Antibody substitutions against the DprA winged helix domain

The site on the DprA winged helix domain-containing protein of Xanthomonas hortorum pv. pelargonii posed a problem of mixed chemistry. Arginines and a histidine lay among exposed hydrophobic side chains, so a binder had to cover nonpolar surface while giving polar groups suitable partners. All structures and outcomes described here came from computation, and no affinity was measured.

Target sequence: MTPRKTDLAVTALQSHRSPLTLLQRRALILADGQRDLATLAQLLGGDAATLVQTLCAMGYLQLGEAGAGAGGIVDSPQFNASQN

Starting antibody Fv: VH: EVQLQQSGAEIVRSGASVKLSCAASGFTITDFYIHWVKQRPEQGLEWIGWIVPDDGFTAYAPKFQGKATMTADTSSNTAYLQLSRLTSEDTAVYFCNGSPTEPGSPLEEYWGQGTTLTVSS VL: DVLMTQTPLSLPVSLGDQASISCRSSQSLLNPYGNNALEWYLQKPGQSPKLLIYKASTRLSGVPDRFSGSGSGTDFTLKISRVEAEDLGVYYCFQPRQLPETFGGGTKLEIK

Here is the predicted structure of the unmutated complex.
Amino acid sequence: MTPRKTDLAVTALQSHRSPLTLLQRRALILADGQRDLATLAQLLGGDAATLVQTLCAMGYLQLGEAGAGAGGIVDSPQFNASQN
Amino acid sequence: EVQLQQSGAEIVRSGASVKLSCAASGFTITDFYIHWVKQRPEQGLEWIGWIVPDDGFTAYAPKFQGKATMTADTSSNTAYLQLSRLTSEDTAVYFCNGSPTEPGSPLEEYWGQGTTLTVSS
Amino acid sequence: DVLMTQTPLSLPVSLGDQASISCRSSQSLLNPYGNNALEWYLQKPGQSPKLLIYKASTRLSGVPDRFSGSGSGTDFTLKISRVEAEDLGVYYCFQPRQLPETFGGGTKLEIK
Repeated sequence: MTPRKTDLAVTALQSHRSPLTLLQRRALILADGQRDLATLAQLLGGDAATLVQTLCAMGYLQLGEAGAGAGGIVDSPQFNASQN
Repeated sequence: EVQLQQSGAEIVRSGASVKLSCAASGFTITDFYIHWVKQRPEQGLEWIGWIVPDDGFTAYAPKFQGKATMTADTSSNTAYLQLSRLTSEDTAVYFCNGSPTEPGSPLEEYWGQGTTLTVSS
Repeated sequence: DVLMTQTPLSLPVSLGDQASISCRSSQSLLNPYGNNALEWYLQKPGQSPKLLIYKASTRLSGVPDRFSGSGSGTDFTLKISRVEAEDLGVYYCFQPRQLPETFGGGTKLEIK
């Protein structure tokens, strides 16, 4: 299972008034549909399973098929509204 | 005390660049969005953008893309606004603002005192 | 860009009056979390702006209860039930819903 951020999450990352914690923000930035839970846990330095479950329940993550290429839309920390 | 202390007034030649600073004390900027706001004399407030010092992400208003560059130095707990190719339209007071990234109640937001920039010919 | 239109531009009052300031956005400010992303700031003469109200109606800690915000979608109102001298200055609405974040043009609350 490779979590991928939803459109709701993309909008939340662009808003300084979103309900995201810093850890949730980092997880959503990394969740491109190409990283499994073990990879996310390593990059986040801790518990990824509970964090991903919470973010899925909030509508910010969806679980995709392993190895799906759709995650190529959003790569590493390229999320930046200044790209207008 | 918790505060954002901005650098002192600047008089700078047209065509030059300037770098304004916003130093935080009593809190760590990596926990905050740092916004910059422009106010020309006798005018309203204009949003420039924000930076998230924790991850380096920025958002700019289109008007300031290429004019303004926001950076942060986490080791000195200071945010910066660089303005390039200055013109008389850049003469203004520039405010920094710190808005927490962590959701919480009540919301705690801090403003710097503003830096006056005067662009001379 | 979300255009924020404030009315009136100037609001002369006597101390103790009720004051009402309108802000209209060109697009809905309702966010996916069920909140209206509309904020009210006060800038007193010679000072930095200060946040008064966020989520359209939630007062910041330390803001007196004579300030109230209301509205949803595109139409918002700030009310001051009894204006005091410390309330004078320029009020701005602000939307952090959508990039670029934008301020309204301001409403000057002043003694008539």

Numbering runs sequentially along each chain, without an antibody numbering scheme. Binder residues are marked VH or VL, and unmarked residues belong to the target. The site comprised a loop from S15 to T21, helical residues on either side, and a short strand around F79. Each design was built on the baseline, meaning the best design up to that point.

Design 1 changed V to T at position 52 and F to V at position 57 in VH, and E to D at position 39 in VL. In CDR-H2, VH V52 had grazed R25 and VH F57 had rested against I29, P77 and F79, while VL E39 had formed a salt bridge with R17. The advantage in predicted binding went to the baseline. The variant could not be placed reliably on the target, so no contacts explained the loss, although a shorter acid may have reached R17 less easily.

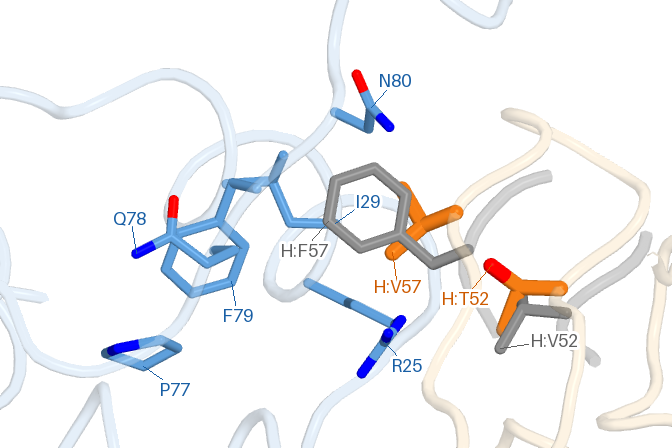
VH F to V at position 57 and V to T at position 52 are shown near R25, I29, P77 and F79, with old side chains gray, new ones orange and target residues blue. Only one of the repeated predictions is pictured each time, with dashes for its possible hydrogen bonds; the discussion ignores those that don't recur across predictions.

Design 2 changed D to F at position 55 in VH and Y to T at position 33 in VL. The aspartate had paired with R25, and the CDR-L1 tyrosine had touched S18, P19 and Y60. Predicted binding showed essentially no change, and the baseline stood. VH F55 lay against R26, VL T33 made no lasting contact, and new packing appeared elsewhere on L22, R17 and F79. Those gains may have offset the lost salt bridge and other lost contacts.

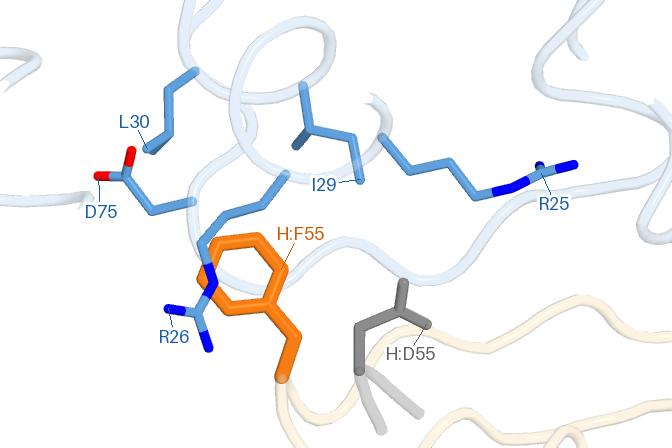
VH D to F at position 55 is shown with R25, R26 and I29.

Design 3 changed F to Y at position 57 and T to I at position 58 in VH. The phenylalanine had covered I29, P77 and F79, and the threonine had shared a backbone hydrogen bond with S82. The pair was expected to strengthen binding, and this design became the baseline. VH Y57 met L13, I29 and F79, and VH D55 gained contact with I29, though VH I58 had no stable partner. CDR-H2 may have settled better on this hydrophobic patch, but neither substitution could be credited alone.

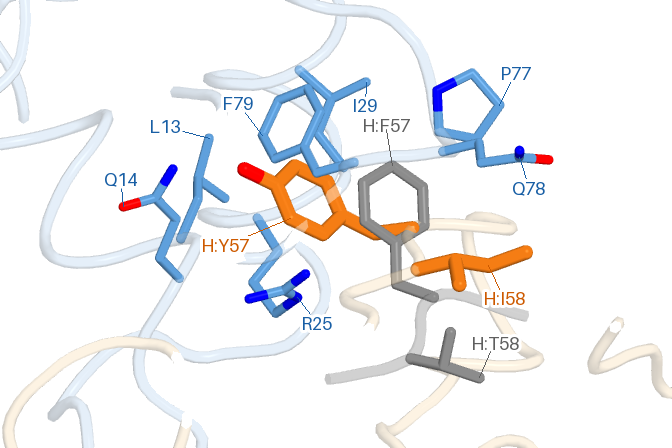
VH F to Y at position 57 and T to I at position 58 are shown with L13, I29, P77 and F79.

Design 4 changed Y to F at position 33 in VH, where the CDR-H1 tyrosine had leaned on H16 and hydrogen-bonded to R25. With the hydroxyl removed, modelled binding persisted about unchanged, and the substitution was not kept. VH F33 lay against S15 and H16. The ring appeared to do the useful work, perhaps because the hydrogen bond only repaid the cost of taking the hydroxyl out of water.

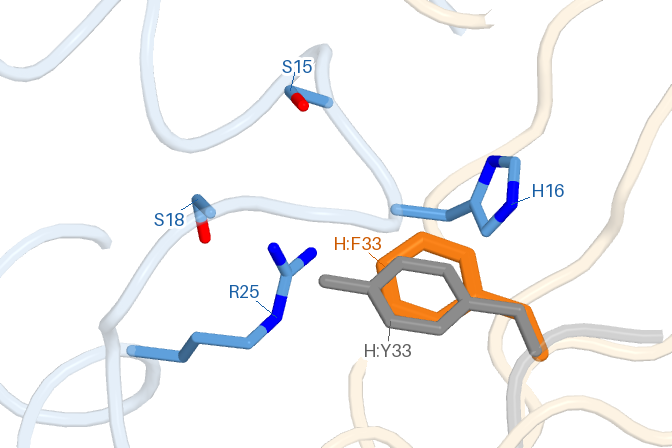
VH Y to F at position 33 is shown with S15, H16 and R25.

Design 5 changed Y to M at position 57 and I to T at position 58 in VH, with P to A at position 32 and E to L at position 101 in VL. VH Y57 had covered L13, I29 and F79, and VH I58 had lacked a steady partner. VL P32 had touched L8, and VL E101 had hydrogen-bonded to H16. With these in the binder, predicted affinity fell and the baseline stayed. No dependable pose emerged. Leucine could not offer H16 a polar partner, but that was only one possible cause.

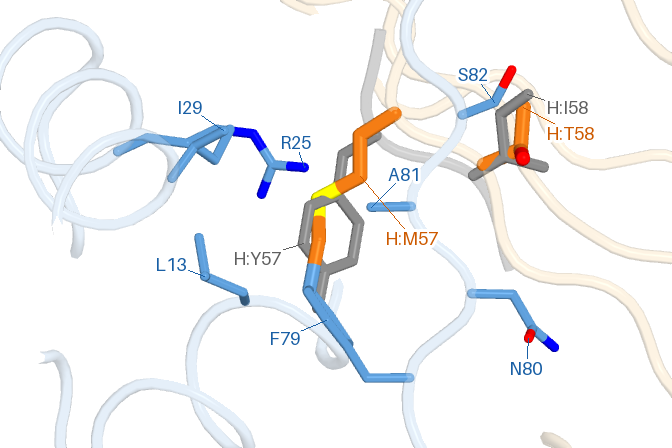
VH Y to M at position 57 and I to T at position 58 are shown with L13, I29 and F79.

Design 6 changed P to K at position 100 in VL, a CDR-L3 residue with no consistent target contact. Against the baseline, predicted binding was a tie, and proline was retained. The lysine also found no partner, which probably explained why the added charge was tolerated.

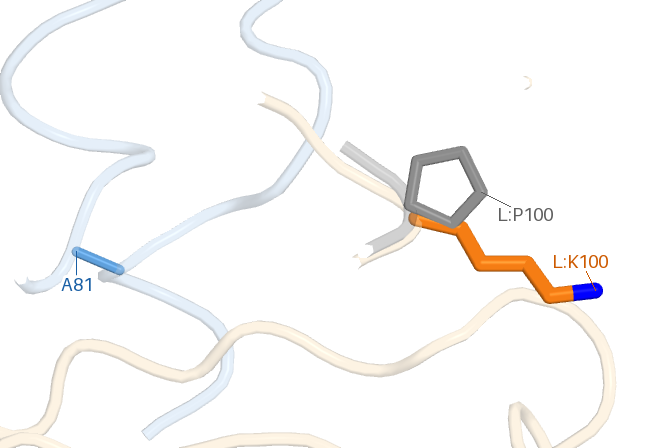
VL P to K at position 100 is shown with A81.

Design 7 changed Y to K at position 57 in VH, replacing the ring that lay on L13, I29 and F79. The computed change in binding was a decrease, so tyrosine stayed. The lysine touched only I29, the pose shifted, and packing was lost between VH W50 and H16 and between VH T101 and L22. A positive charge near R25, on an otherwise hydrophobic patch, was the likely difficulty.

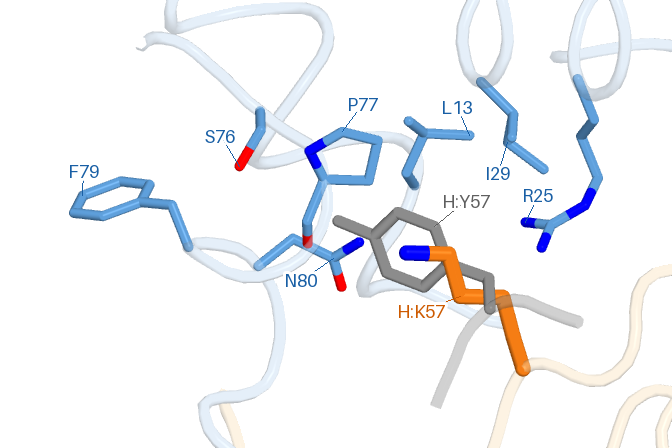
VH Y to K at position 57 is shown with L13, R25, I29 and F79.

Design 8 changed T to V at position 101 in VH, where the CDR-H3 threonine had rested on L22. The prediction was that this strengthened binding, and it was carried forward. Valine kept the L22 contact, while neighbouring VH E102 gained packing on T21 and L22 and a hydrogen bond to the L22 backbone. Exchanging a hydroxyl for a methyl preserved the branched shape and probably suited the leucine better, helping to seat the binder loop.

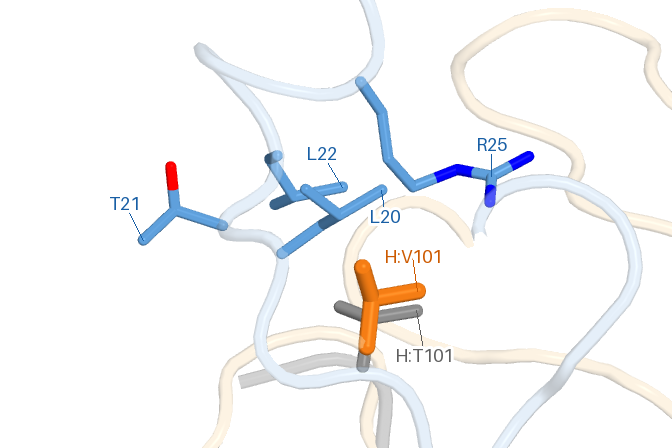
VH T to V at position 101 is shown with T21, L22 and R25.

Design 9 changed Y to F at position 33, V to N at position 52 and V to L at position 101 in VH, plus E to L at position 101 in VL. VH Y33 had engaged S15, H16 and R25, VH V52 had brushed R25, VH V101 had touched L22, and VL E101 had hydrogen-bonded to H16. Binding was predicted to weaken greatly, and the design was dropped. Without a reliable pose the cause remained open, although the phenylalanine, neutral by itself earlier, seemed the least likely source.

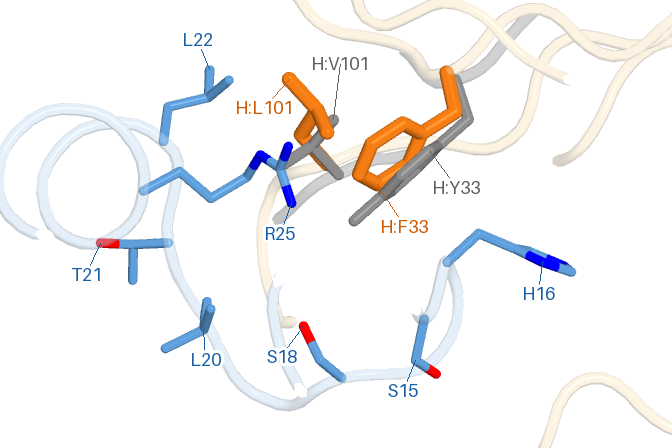
VH Y to F at position 33 and V to L at position 101 are overlaid on the earlier design's pose beside S15, H16, L22 and R25.

Design 10 changed D to E at position 55 and P to K at position 106 in VH, with P to S at position 32 and Y to L at position 33 in VL. VH D55 had paired with R25 and touched I29, VL Y33 had lain on S18 and P19, and neither proline had held a steady contact. Once these were introduced, predicted affinity fell sharply, leaving the baseline in place. The complex could not be modelled with confidence. Replacing the prolines may have loosened CDR-H3 and CDR-L1, but this was not tested separately.

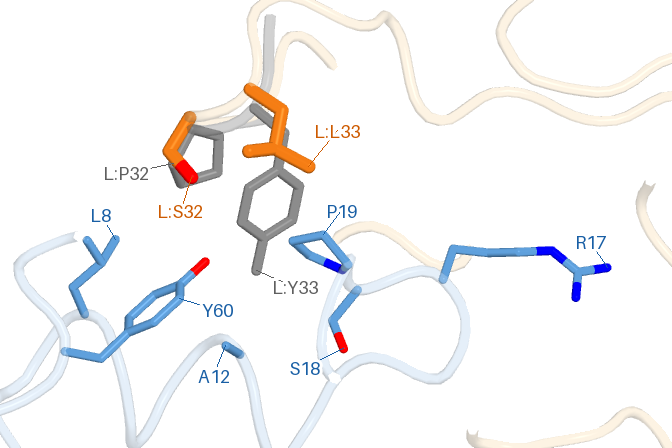
VL Y to L at position 33 and P to S at position 32 are overlaid on the earlier design's pose beside L8, S18, P19 and Y60.

Design 11 changed Y to F at position 33 in VH, with L to A at position 60 and P to A at position 96 in VL. The tyrosine had touched H16 and hydrogen-bonded to R25 and the S15 backbone. VL P96 had lain against H16 and R17, whereas VL L60 had no regular contact. The predicted advantage in binding went to the variant, which became the baseline. VH F33 covered S15 and H16, VL A96 only skimmed them, and VL A60 stayed unengaged. VL E39 gained a hydrogen bond to H16, and VL Y33 reached A12. The smaller VL A96 may have let the target loop settle differently, though its share was not isolated.

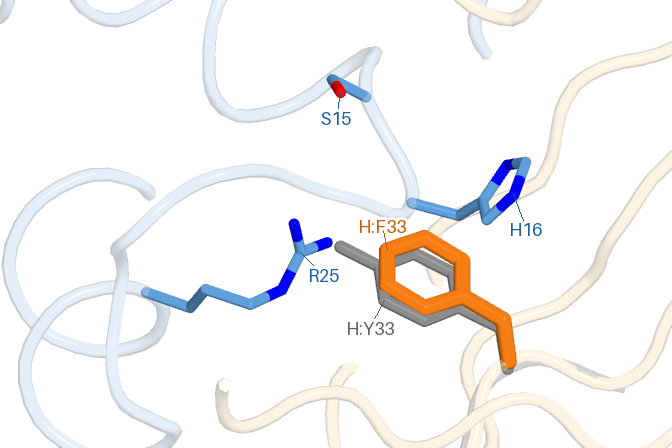
VH Y to F at position 33 is shown with S15, H16 and R25, with the old binder overlaid on the new pose.

Design 12 changed P to Q at position 100, E to M at position 102 and E to D at position 109 in VH, plus Y to Q at position 33 in VL. VH P100 had grazed H16, VH E102 had held T21 and L22, VH E109 had paired with R17, and VL Y33 had touched A12, S18 and P19. The computed change in binding was a large decrease, and nothing was kept. VH D109 preserved the salt bridge, VH Q100 still grazed H16, and VL Q33 hydrogen-bonded to Y60. VH M102, however, made only glancing contacts and lacked the bond to the L22 backbone, and VH D54 also left L22. A poorer hold around that leucine plausibly contributed.

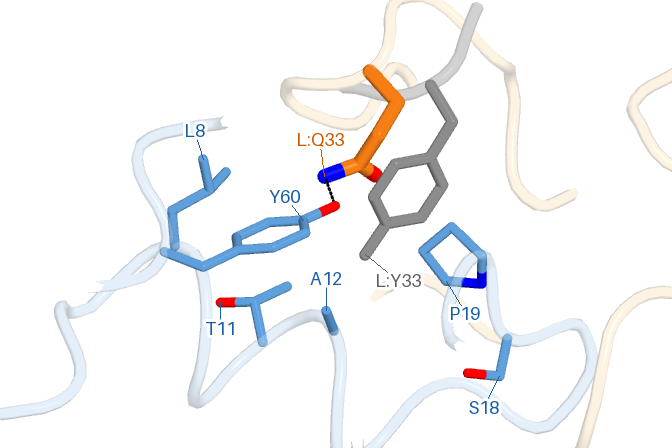
VL Y to Q at position 33 is shown with A12, S18, P19 and Y60.

Design 13 changed F to Y at position 33, Y to F at position 57, I to T at position 58 and V to T at position 101, restoring the starting VH. VH F33 had touched S15 and H16, and VH Y57 had covered L13, I29, P77 and F79. VH I58 had by then formed a backbone hydrogen bond with F79, and VH V101 had rested on L22. The reversion was expected to weaken binding greatly and was discarded. VH Y33 and VH T101 stayed on the same partners, but the pose shifted, with VH F57 on L13 and Q83 and VH T58 barely reaching Q83. Losing the hold of CDR-H2 on F79 was a likely part of the cost.

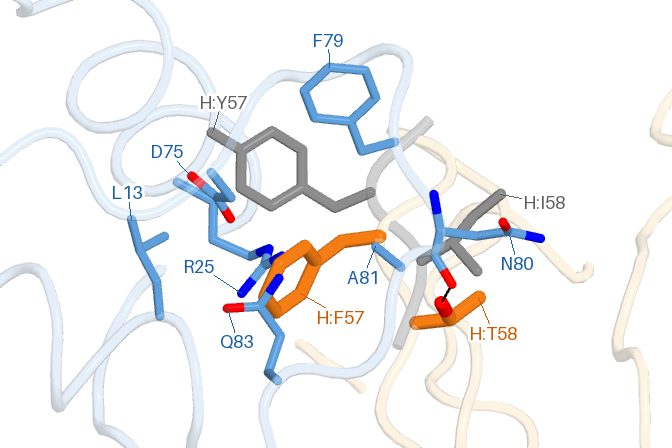
VH Y to F at position 57 and I to T at position 58 are shown with L13, F79 and Q83.

Design 14 changed Y to S at position 57 in VH, removing the ring from L13, I29, P77 and F79. With this applied, modelled binding strengthened, and serine entered the baseline. It still touched P77 and F79 and added a hydrogen bond to R25. An aromatic ring was evidently dispensable in this background, and a small, neutral partner for the arginine seemed to outweigh the lost packing.

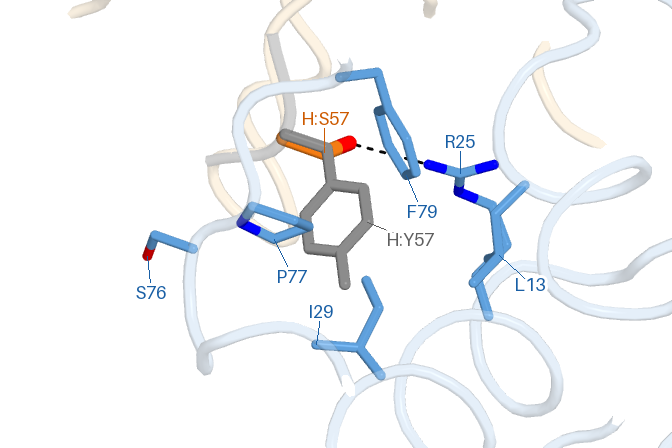
VH Y to S at position 57 is shown with R25, I29, P77 and F79.

Design 15 changed V to N at position 52 and E to D at position 102 in VH, and Y to F at position 33 in VL. The valine had brushed R25, the glutamate had held T21 and L22, and the tyrosine had touched A12 and P19. With these in place, predicted affinity fell, so the baseline remained. VL F33 spread over more of the target, and VH N52 still brushed R25. VH D102 kept the bond to the L22 backbone but no longer packed against that residue. Hydrogen bonds from VH S57 to R25 and from VL E39 to H16 also disappeared, and these losses may have outweighed the wider aromatic contact.

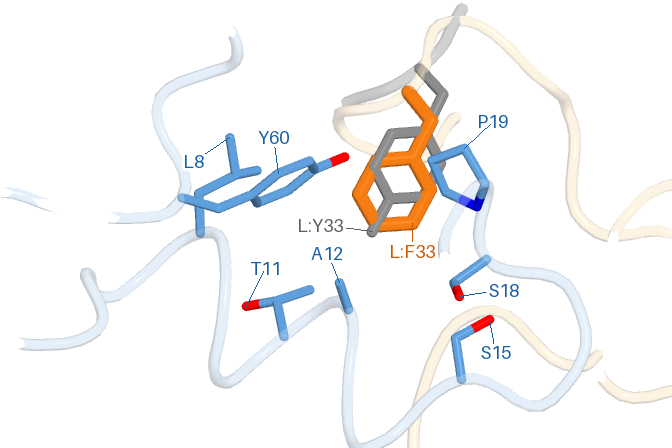
VL Y to F at position 33 is shown with L8, A12, S18, P19 and Y60.

Design 16 changed D to E at position 31 and F to Y at position 32 in VH, with Y to D at position 33 and E to N at position 101 in VL. VH D31 had barely reached L22, and VH F32 had no stable contact. VL Y33 had touched A12 and P19, and VL E101 had hydrogen-bonded to H16. The advantage in predicted binding lay with the variant, and all its substitutions were kept. Of the new residues only VH E31 made a steady contact, against L22. Elsewhere VH H35 gained a hydrogen bond to H16, and VL E39 packed against R17. Longer reach toward L22 and rearranged bonding around H16 may have helped, but the contributions could not be separated.

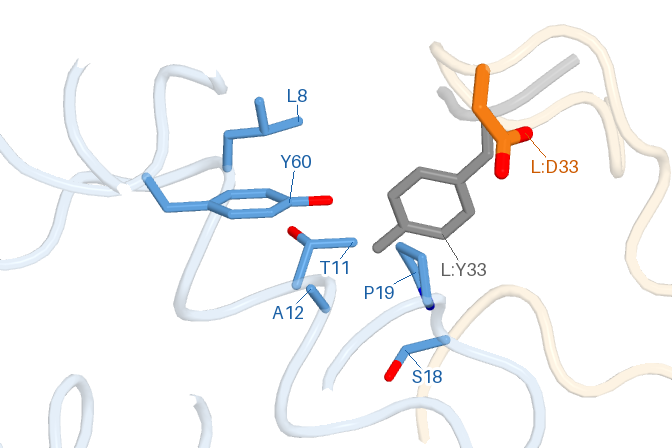
VL Y to D at position 33 is shown with A12, S18, P19 and Y60.

Design 16 was the best overall, with a confidently modelled interface and far better predicted binding than the start. It differed from the start by VH E31, VH Y32, VH F33, VH S57, VH I58, VH V101, VL D33, VL A60, VL A96 and VL N101.

Final sequence: VH: EVQLQQSGAEIVRSGASVKLSCAASGFTITEYFIHWVKQRPEQGLEWIGWIVPDDGSIAYAPKFQGKATMTADTSSNTAYLQLSRLTSEDTAVYFCNGSPVEPGSPLEEYWGQGTTLTVSS VL: DVLMTQTPLSLPVSLGDQASISCRSSQSLLNPDGNNALEWYLQKPGQSPKLLIYKASTRASGVPDRFSGSGSGTDFTLKISRVEAEDLGVYYCFQARQLPNTFGGGTKLEIK

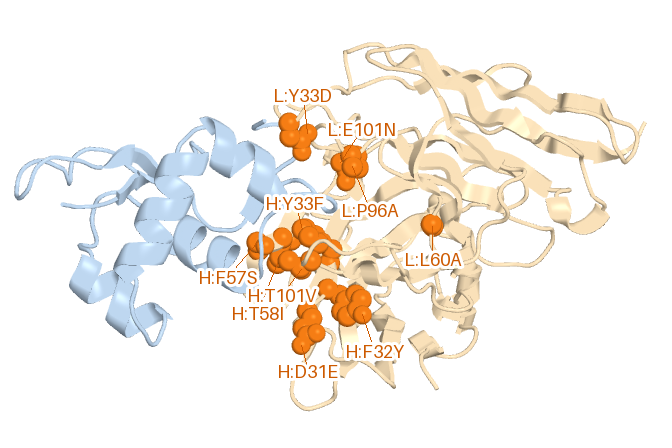
The whole final complex is shown with the target pale blue, the binder pale orange and the side chains that differ from the start as orange spheres.

The predictions favored a binder that met the target's arginines with acids: VL E39 and VH E109 at R17, VH D54 at R26, and VH D55 at R25, although that last pairing was lost without net cost in one design. Around H16 they favored an aromatic ring at VH position 33, with VH H35 and VL E39 as hydrogen-bond partners. At L22 they favored nonpolar valine over threonine at VH position 101, supported by the long glutamates at VH positions 31 and 102. Near F79 they favored a small, neutral hydroxyl side chain at VH position 57, backbone pairing through VH I58, and packing from VH W50 and VL L99. Only the gains from VH V101 and VH S57 were isolated by single substitutions.

The clearest thing to avoid was lysine at VH position 57. Designs with a polar residue at VH position 52, leucine at VL position 101 or a replacement for VH E102 also consistently lost predicted binding, though always alongside other substitutions. An aromatic ring at VL position 33 was not required, and broader contact there did not ensure a better prediction.